User: The target is the Attacin C-terminal domain-containing protein from Muscinae.

Target sequence: MGLSLTTNTHGVSNLNVSISQTVGDEKFKTLAGLFANMSLEGAPFFRGVFGEIQFSGNSLGISYAHVAYNGINLQNYLRLNIFRDPYESIDLKMFHNETRFNNSFGFRRFGGNLSWTYFAGHSIGFGFSQSTALNTTAMEAIFKLNLWKSEKGNCSLDLNSNLIHFIRGPLEGHQDVMASLTISFAL

Starting minibinder: RRRRRERLRRLLEIAASDLGLPPPITEAAIEKVLDEADDDEGLDDATVVRRFLAEVKRQIEAA

The two are predicted to dock like this:
Amino acid sequence: MGLSLTTNTHGVSNLNVSISQTVGDEKFKTLAGLFANMSLEGAPFFRGVFGEIQFSGNSLGISYAHVAYNGINLQNYLRLNIFRDPYESIDLKMFHNETRFNNSFGFRRFGGNLSWTYFAGHSIGFGFSQSTALNTTAMEAIFKLNLWKSEKGNCSLDLNSNLIHFIRGPLEGHQDVMASLTISFAL
Amino acid sequence: RRRRRERLRRLLEIAASDLGLPPPITEAAIEKVLDEADDDEGLDDATVVRRFLAEVKRQIEAA
């Protein structure tokens, strides 16, 4: 069972609860589970199911969730490990996200990022995304810093920062910076 | 009415997040659409989200 609490510089706070089961070995592993993500200010943002296949350092995953009362969210991603040694790794992630309301209206967002992860869970990444509803393209810089981890490794504190810069569409030239702090606990 | 407005605000915040739109860019559009929804209780969630997208586009193109 997993529990995490995140708060960010836009004033949003979330609690995530998950339960999952893993089957397989180091070369090929399958995991599936249930999750709920809740706003501390009100009703749940999401609740749903997820699954992931892990193979030779790569992964492919999907989630399906109810969003609020009438929304459905479907996410999928592929993560490819480009390079790894005991000190660092380089990964390429590609993702697709679709949200629908009442079967008649929806929108999609997709993109990818290249990330460089250093020993002990620190990382820097660069990517882009496209939103189809607004024909909007953005570039992103993503940073993660592991500030603390318990002796057993079951509790951690992480700082994340994200810069987004819009390069095409109505938002061209706009940007935003967000930082978030996450406390995670695994039972 | 007050509870409906708060529910719709969360819906629009989730939609904005799913679209990758940061809160500073969307705040004015959210408030305008919520005001319209307060005046028209017949608007369903899909229509509210659709109006939000149209309003974001309008505000950005006018700037």

Reply: The structures are predicted, and every change in binding is a model's assessment of them rather than a measurement.

User: The first candidate swaps the binder's R to Q at position 10, I to F at 14 and D to R at 18, all in helix 1. What happens?

Reply: Originally, R10 hydrogen-bonds to target E41's backbone, I14 touches target V67, and D18 hydrogen-bonds to target T99 and touches F107. Predicted binding is stronger, making this the working design. Q10 meets target A43, R18 keeps F107, and F14 spans target F46, V67 and N73. The larger ring plausibly covers that patch better, though no swap is isolated here.

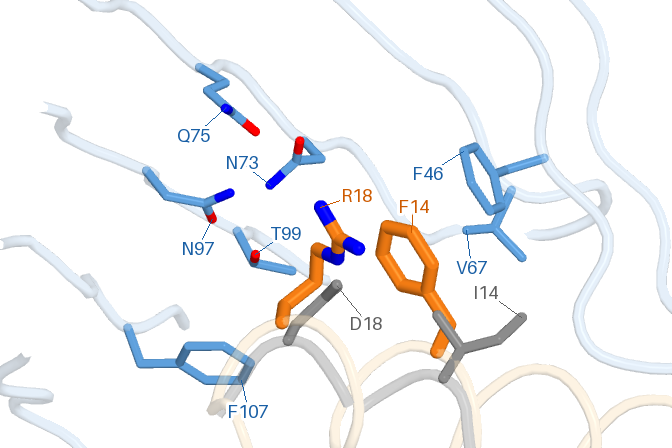
Swaps I to F at 14 and D to R at 18 near target F46, V67 and F107, with old side chains gray, new ones orange and target residues blue. Dashes in these pictures mark polar contacts in a single prediction; the text counts only contacts that most of the models share.

User: What about F to L at position 14, G to Y at 20 and V to I at 49?

Reply: F14 covers that patch, loop residue G20 grazes target R109, I164 and F166, and V49 in helix 3 meets target F101 and F105. Computed binding goes down sharply. The model cannot place the binder reliably, leaving the cause open.

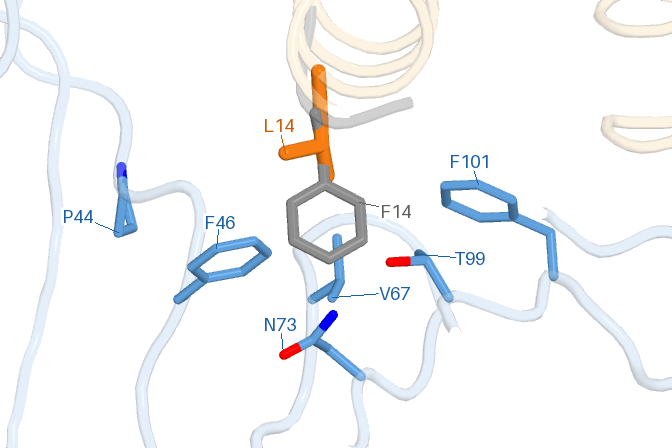
F to L at 14, near target F46, V67 and N73.

User: And E to L at position 13, P to L at 22 and L to V at 53?

Reply: E13 has no lasting contact, loop residue P22 touches target F166 and D176, and L53 in helix 3 touches target F105. The modelled interface deteriorates. L13 stays unengaged, V53 keeps F105, and L22 trades F166 for target I164, V177 and M178. Losing proline's rigidity or shortening position 53 could be responsible.

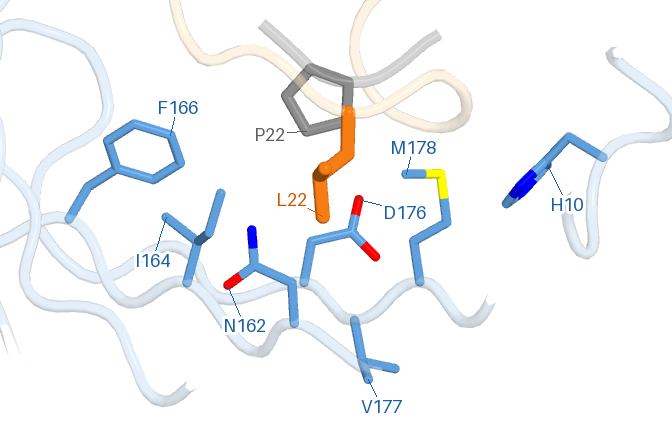
P to L at 22, near target I164, F166 and D176.

User: What does F to L at position 14 do alone?

Reply: F14 lies against target F46, V67 and N73. With leucine, predicted binding is much weaker, and no dependable pose emerges. Hydrophobicity alone seems insufficient, suggesting that this patch favors a broad aromatic ring.

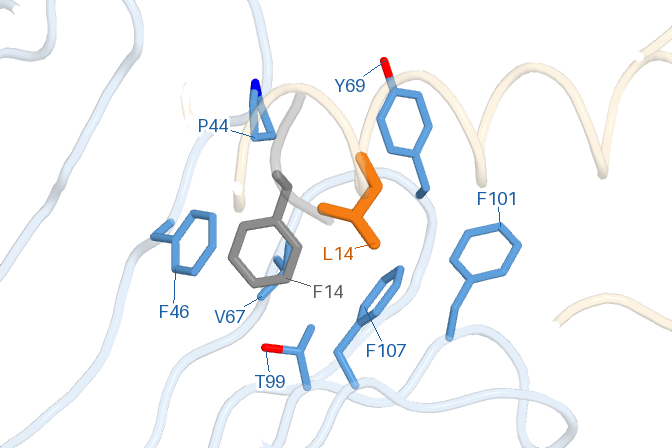
F to L at 14, beside target F46, V67 and F101.

User: How about L to Q at position 11, L to S at 21 and A to D at 46?

Reply: L11 touches target F101, loop residue L21 touches target L134 and F166, and A46 in helix 3 brushes target N102 and F105. Computed binding goes down, and the binder's placement is uncertain. Each swap puts polarity beside nonpolar surface, so any could contribute.

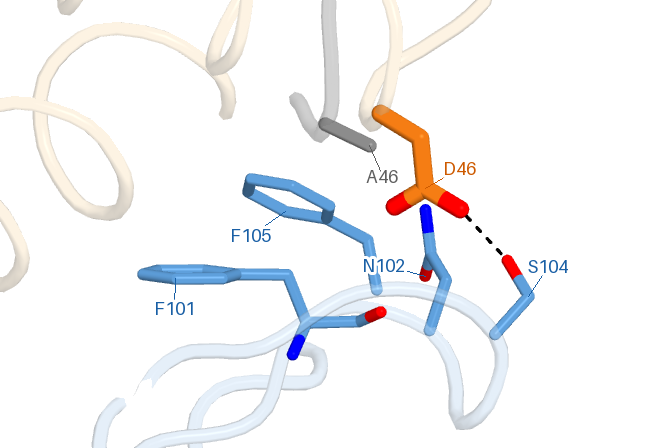
A to D at 46, near target F101, N102 and F105.

User: What follows from R to N at position 18, D to Y at 45 and V to T at 49?

Reply: R18 rests on target F107, D45 skims target N70, and V49 meets target F101 and F105. Predicted binding is weaker. N18 hydrogen-bonds to target N97, Y45 reaches target Y69, and T49 keeps valine's partners. The new contacts may not repay losing arginine's packing or putting a hydroxyl against aromatic rings.

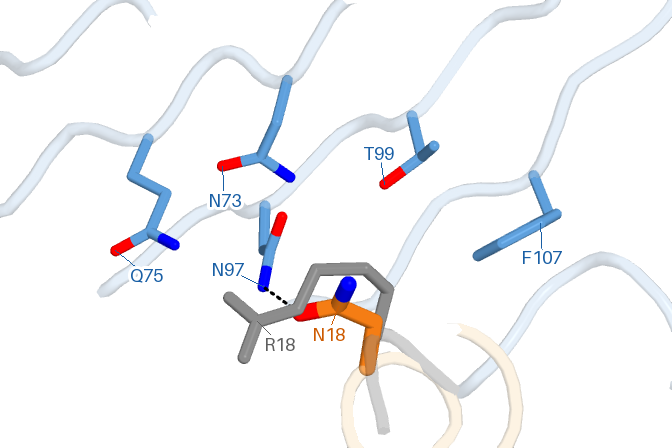
R to N at 18, near target N97 and F107.

User: And P to H at position 22?

Reply: P22 sits against target F166 and D176, just before the binder's helix 2. The modelled interface deteriorates, with no trustworthy pose to inspect. Proline restricts the backbone and may hold this loop in shape, which would also fit the earlier leucine result.

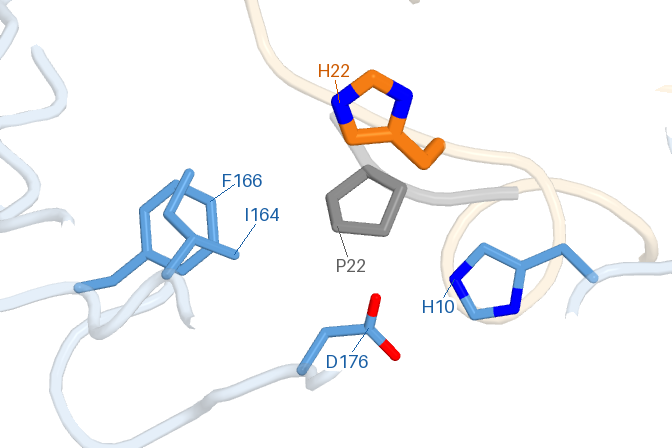
P to H at 22, overlaid on the working design's pose, near target F166 and D176.

User: What about R to Y at position 50?

Reply: R50, in helix 3, leans on target F105. Computed binding goes down. Y50 finds no steady partner, while binder Q10 loses target A43 and binder L19 loses target A133. Flexible arginine may reach a surface that the rigid ring cannot.

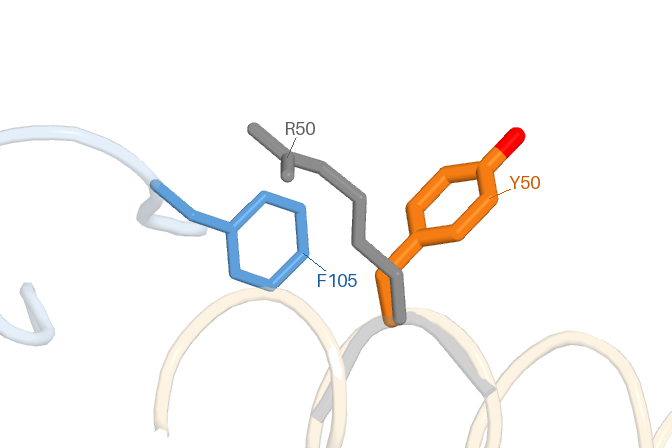
R to Y at 50, beside target F105.

User: How does L to Q at position 19 fare?

Reply: L19, ending helix 1, touches target F107 and A133. Predicted binding is much stronger, and this becomes the working design. Q19 keeps those contacts and hydrogen-bonds to the backbone of target R108, T132 and A133, while its own backbone bonds to target S131. Binder V49 and L53 also gain F107. Leucine's nonpolar bulk may sit poorly beside these polar backbone groups.

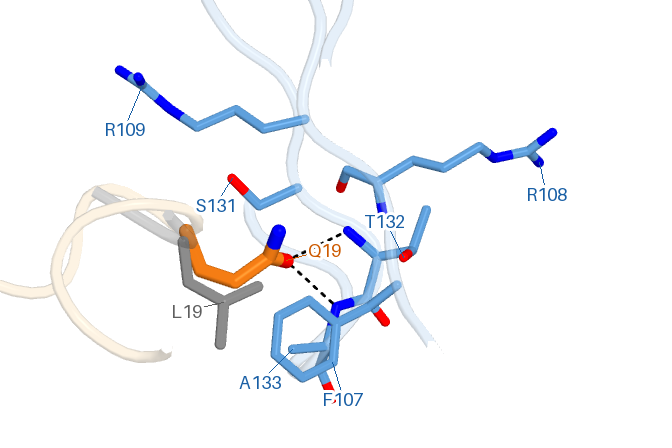
L to Q at 19, among target F107, R108, S131, T132 and A133.

User: And R to Y at position 7?

Reply: R7, in helix 1, touches target Y69. Computed binding is essentially unchanged, so R7 stays. Y7 adds a hydrogen bond to Y69's backbone and touches target A68, but binder L11 loses A68, perhaps offsetting the gain.

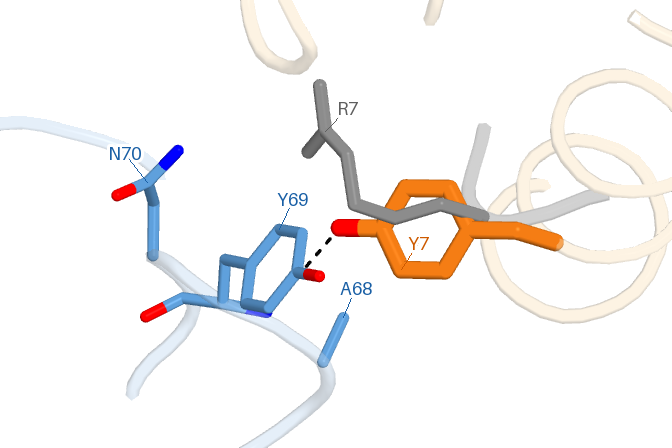
R to Y at 7, near target A68 and Y69.

User: What happens with Q to A at position 19?

Reply: Q19 touches target F107, S131 and A133 and makes the hydrogen bonds to the target's backbone. The modelled interface improves, and alanine enters the working design. A19 retains F107 and the bond from its own backbone to S131. Binder R18 gains target T99 and F107, and binder A46 gains target F101. Glutamine's side-chain bonds therefore look dispensable. Both replacements may beat leucine by letting the binder's backbone approach S131, with alanine fitting more easily.

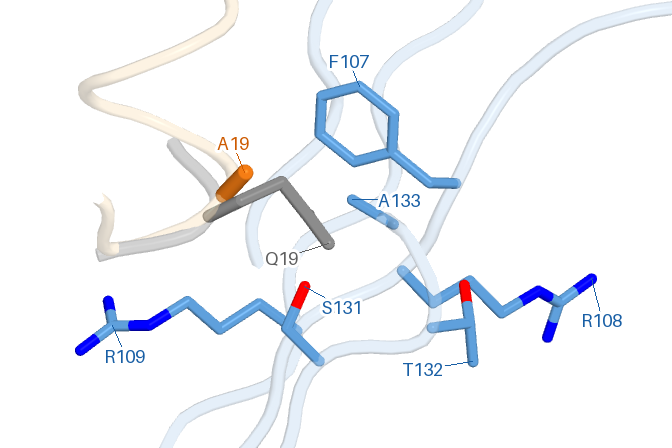
Q to A at 19, near target F107, S131 and A133.

User: What about L to A at position 21?

Reply: L21 reaches from the loop to target L134. Computed binding goes down steeply. A21 only grazes target L134 and L171, and other contacts vanish, including binder P23 with target H10. Leucine's bulk probably anchors the loop and its neighbors.

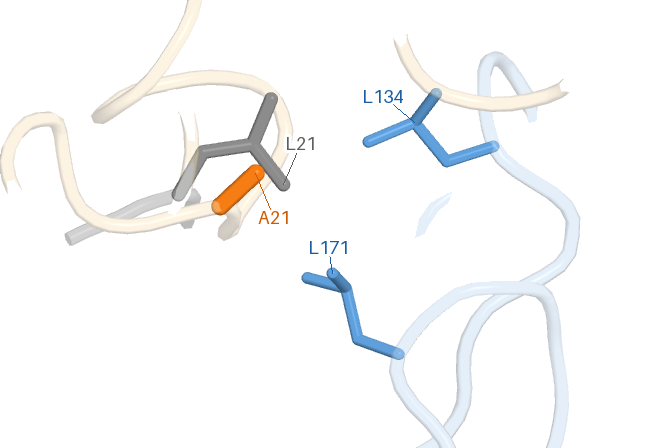
L to A at 21, beside target L134 and L171.

User: And E to R at position 13?

Reply: E13 has no stable partner on the target. Predicted binding stays about the same, so the swap is not kept. R13 brushes target E41 and G42, and binder positions 44 to 46 gain contacts with target N102. The contacts do not explain why no benefit follows.

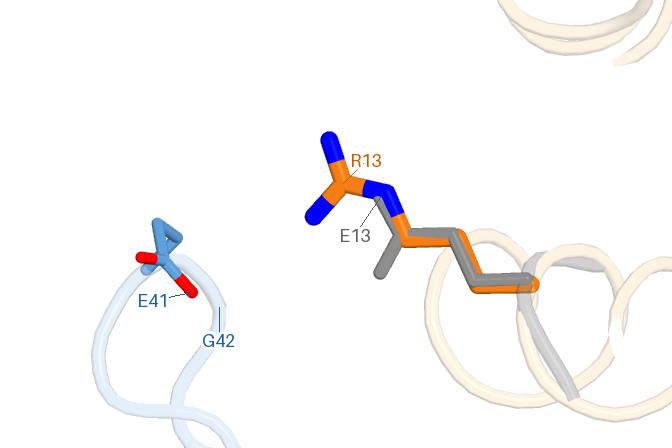
E to R at 13, near target E41 and G42.

User: How about L to D at position 53?

Reply: L53 now nestles against target F107, A133 and L134. The modelled interface deteriorates severely, and the binder has no reliable placement. Burying a carboxylate among these nonpolar side chains is probably costly, since it gives up water without gaining a partner.

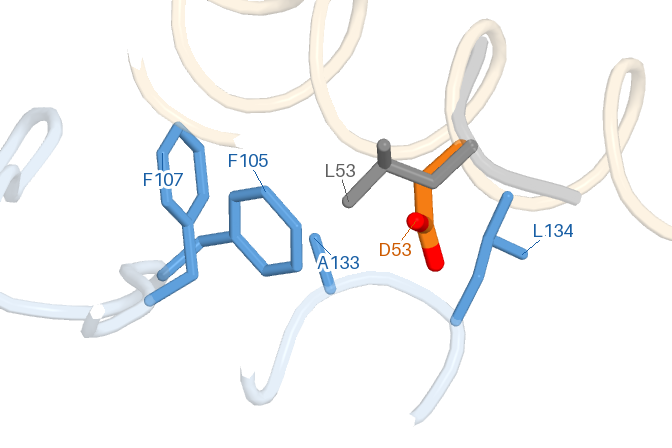
L to D at 53, near target F107, A133 and L134.

User: What of E to R at position 6, E to R at 13 and A to D at 46?

Reply: Neither glutamate steadily contacts the target, whereas A46 fits against target F101, N102 and F105. Predicted binding is far weaker, with the pose unresolved. The swap at 13 is neutral alone, and D46 appears in another losing candidate, so charge beside the rings is a reasonable suspect, though never isolated.

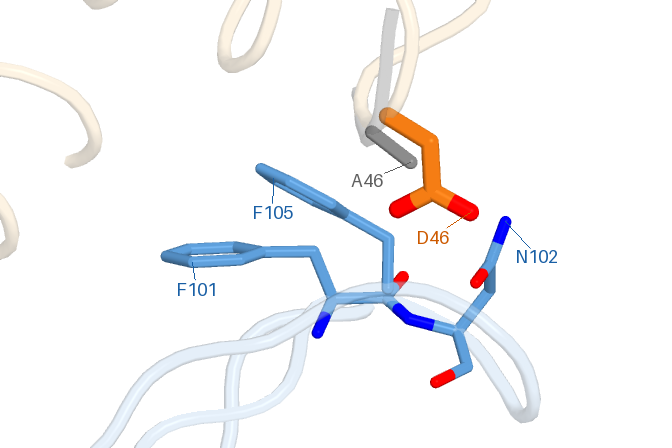
A to D at 46, overlaid on the working design's pose, near target F101, N102 and F105.

User: Which design comes out best, and what does this target want?

Reply: The best carries R to Q at position 10, I to F at 14, D to R at 18 and L to A at 19. Its predicted binding is much stronger than the starting design's, and its interface is modelled with confidence.

Final sequence: RRRRRERLRQLLEFAASRAGLPPPITEAAIEKVLDEADDDEGLDDATVVRRFLAEVKRQIEAA

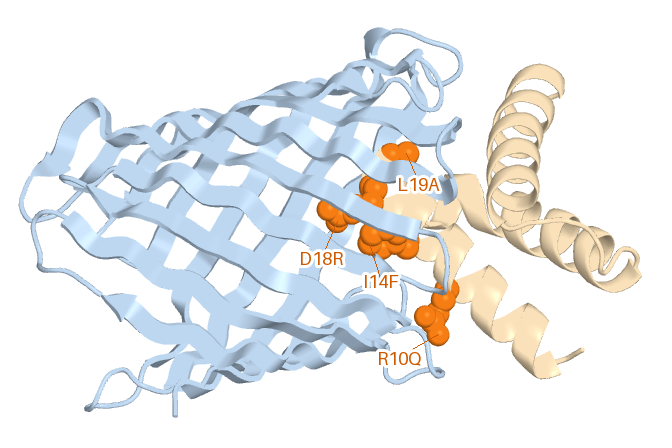
The final complex, with the target pale blue, the binder pale orange and changed side chains as orange spheres.

The predictions favor close nonpolar packing on the target's aromatic-rich strands. In the binder, that means an aromatic ring at 14 against target F46 and V67, leucine at 21 against target L134, and leucine at 53 against target F107, A133 and L134. At 19, small alanine does best, with its backbone bonded to target S131.

They also favor keeping binder P22 and R50. Binder L11, A46 and V49 cover target F101 and F105 and seem best left nonpolar, though that evidence comes from combined swaps. Positions 7 and 13 tolerate the single swaps tried.

The changes predicted to be most harmful are removing the ring at 14, shrinking 21 and placing an acid at 53, and possibly at 46. Extra hydrogen bonds alone do not ensure stronger computed binding.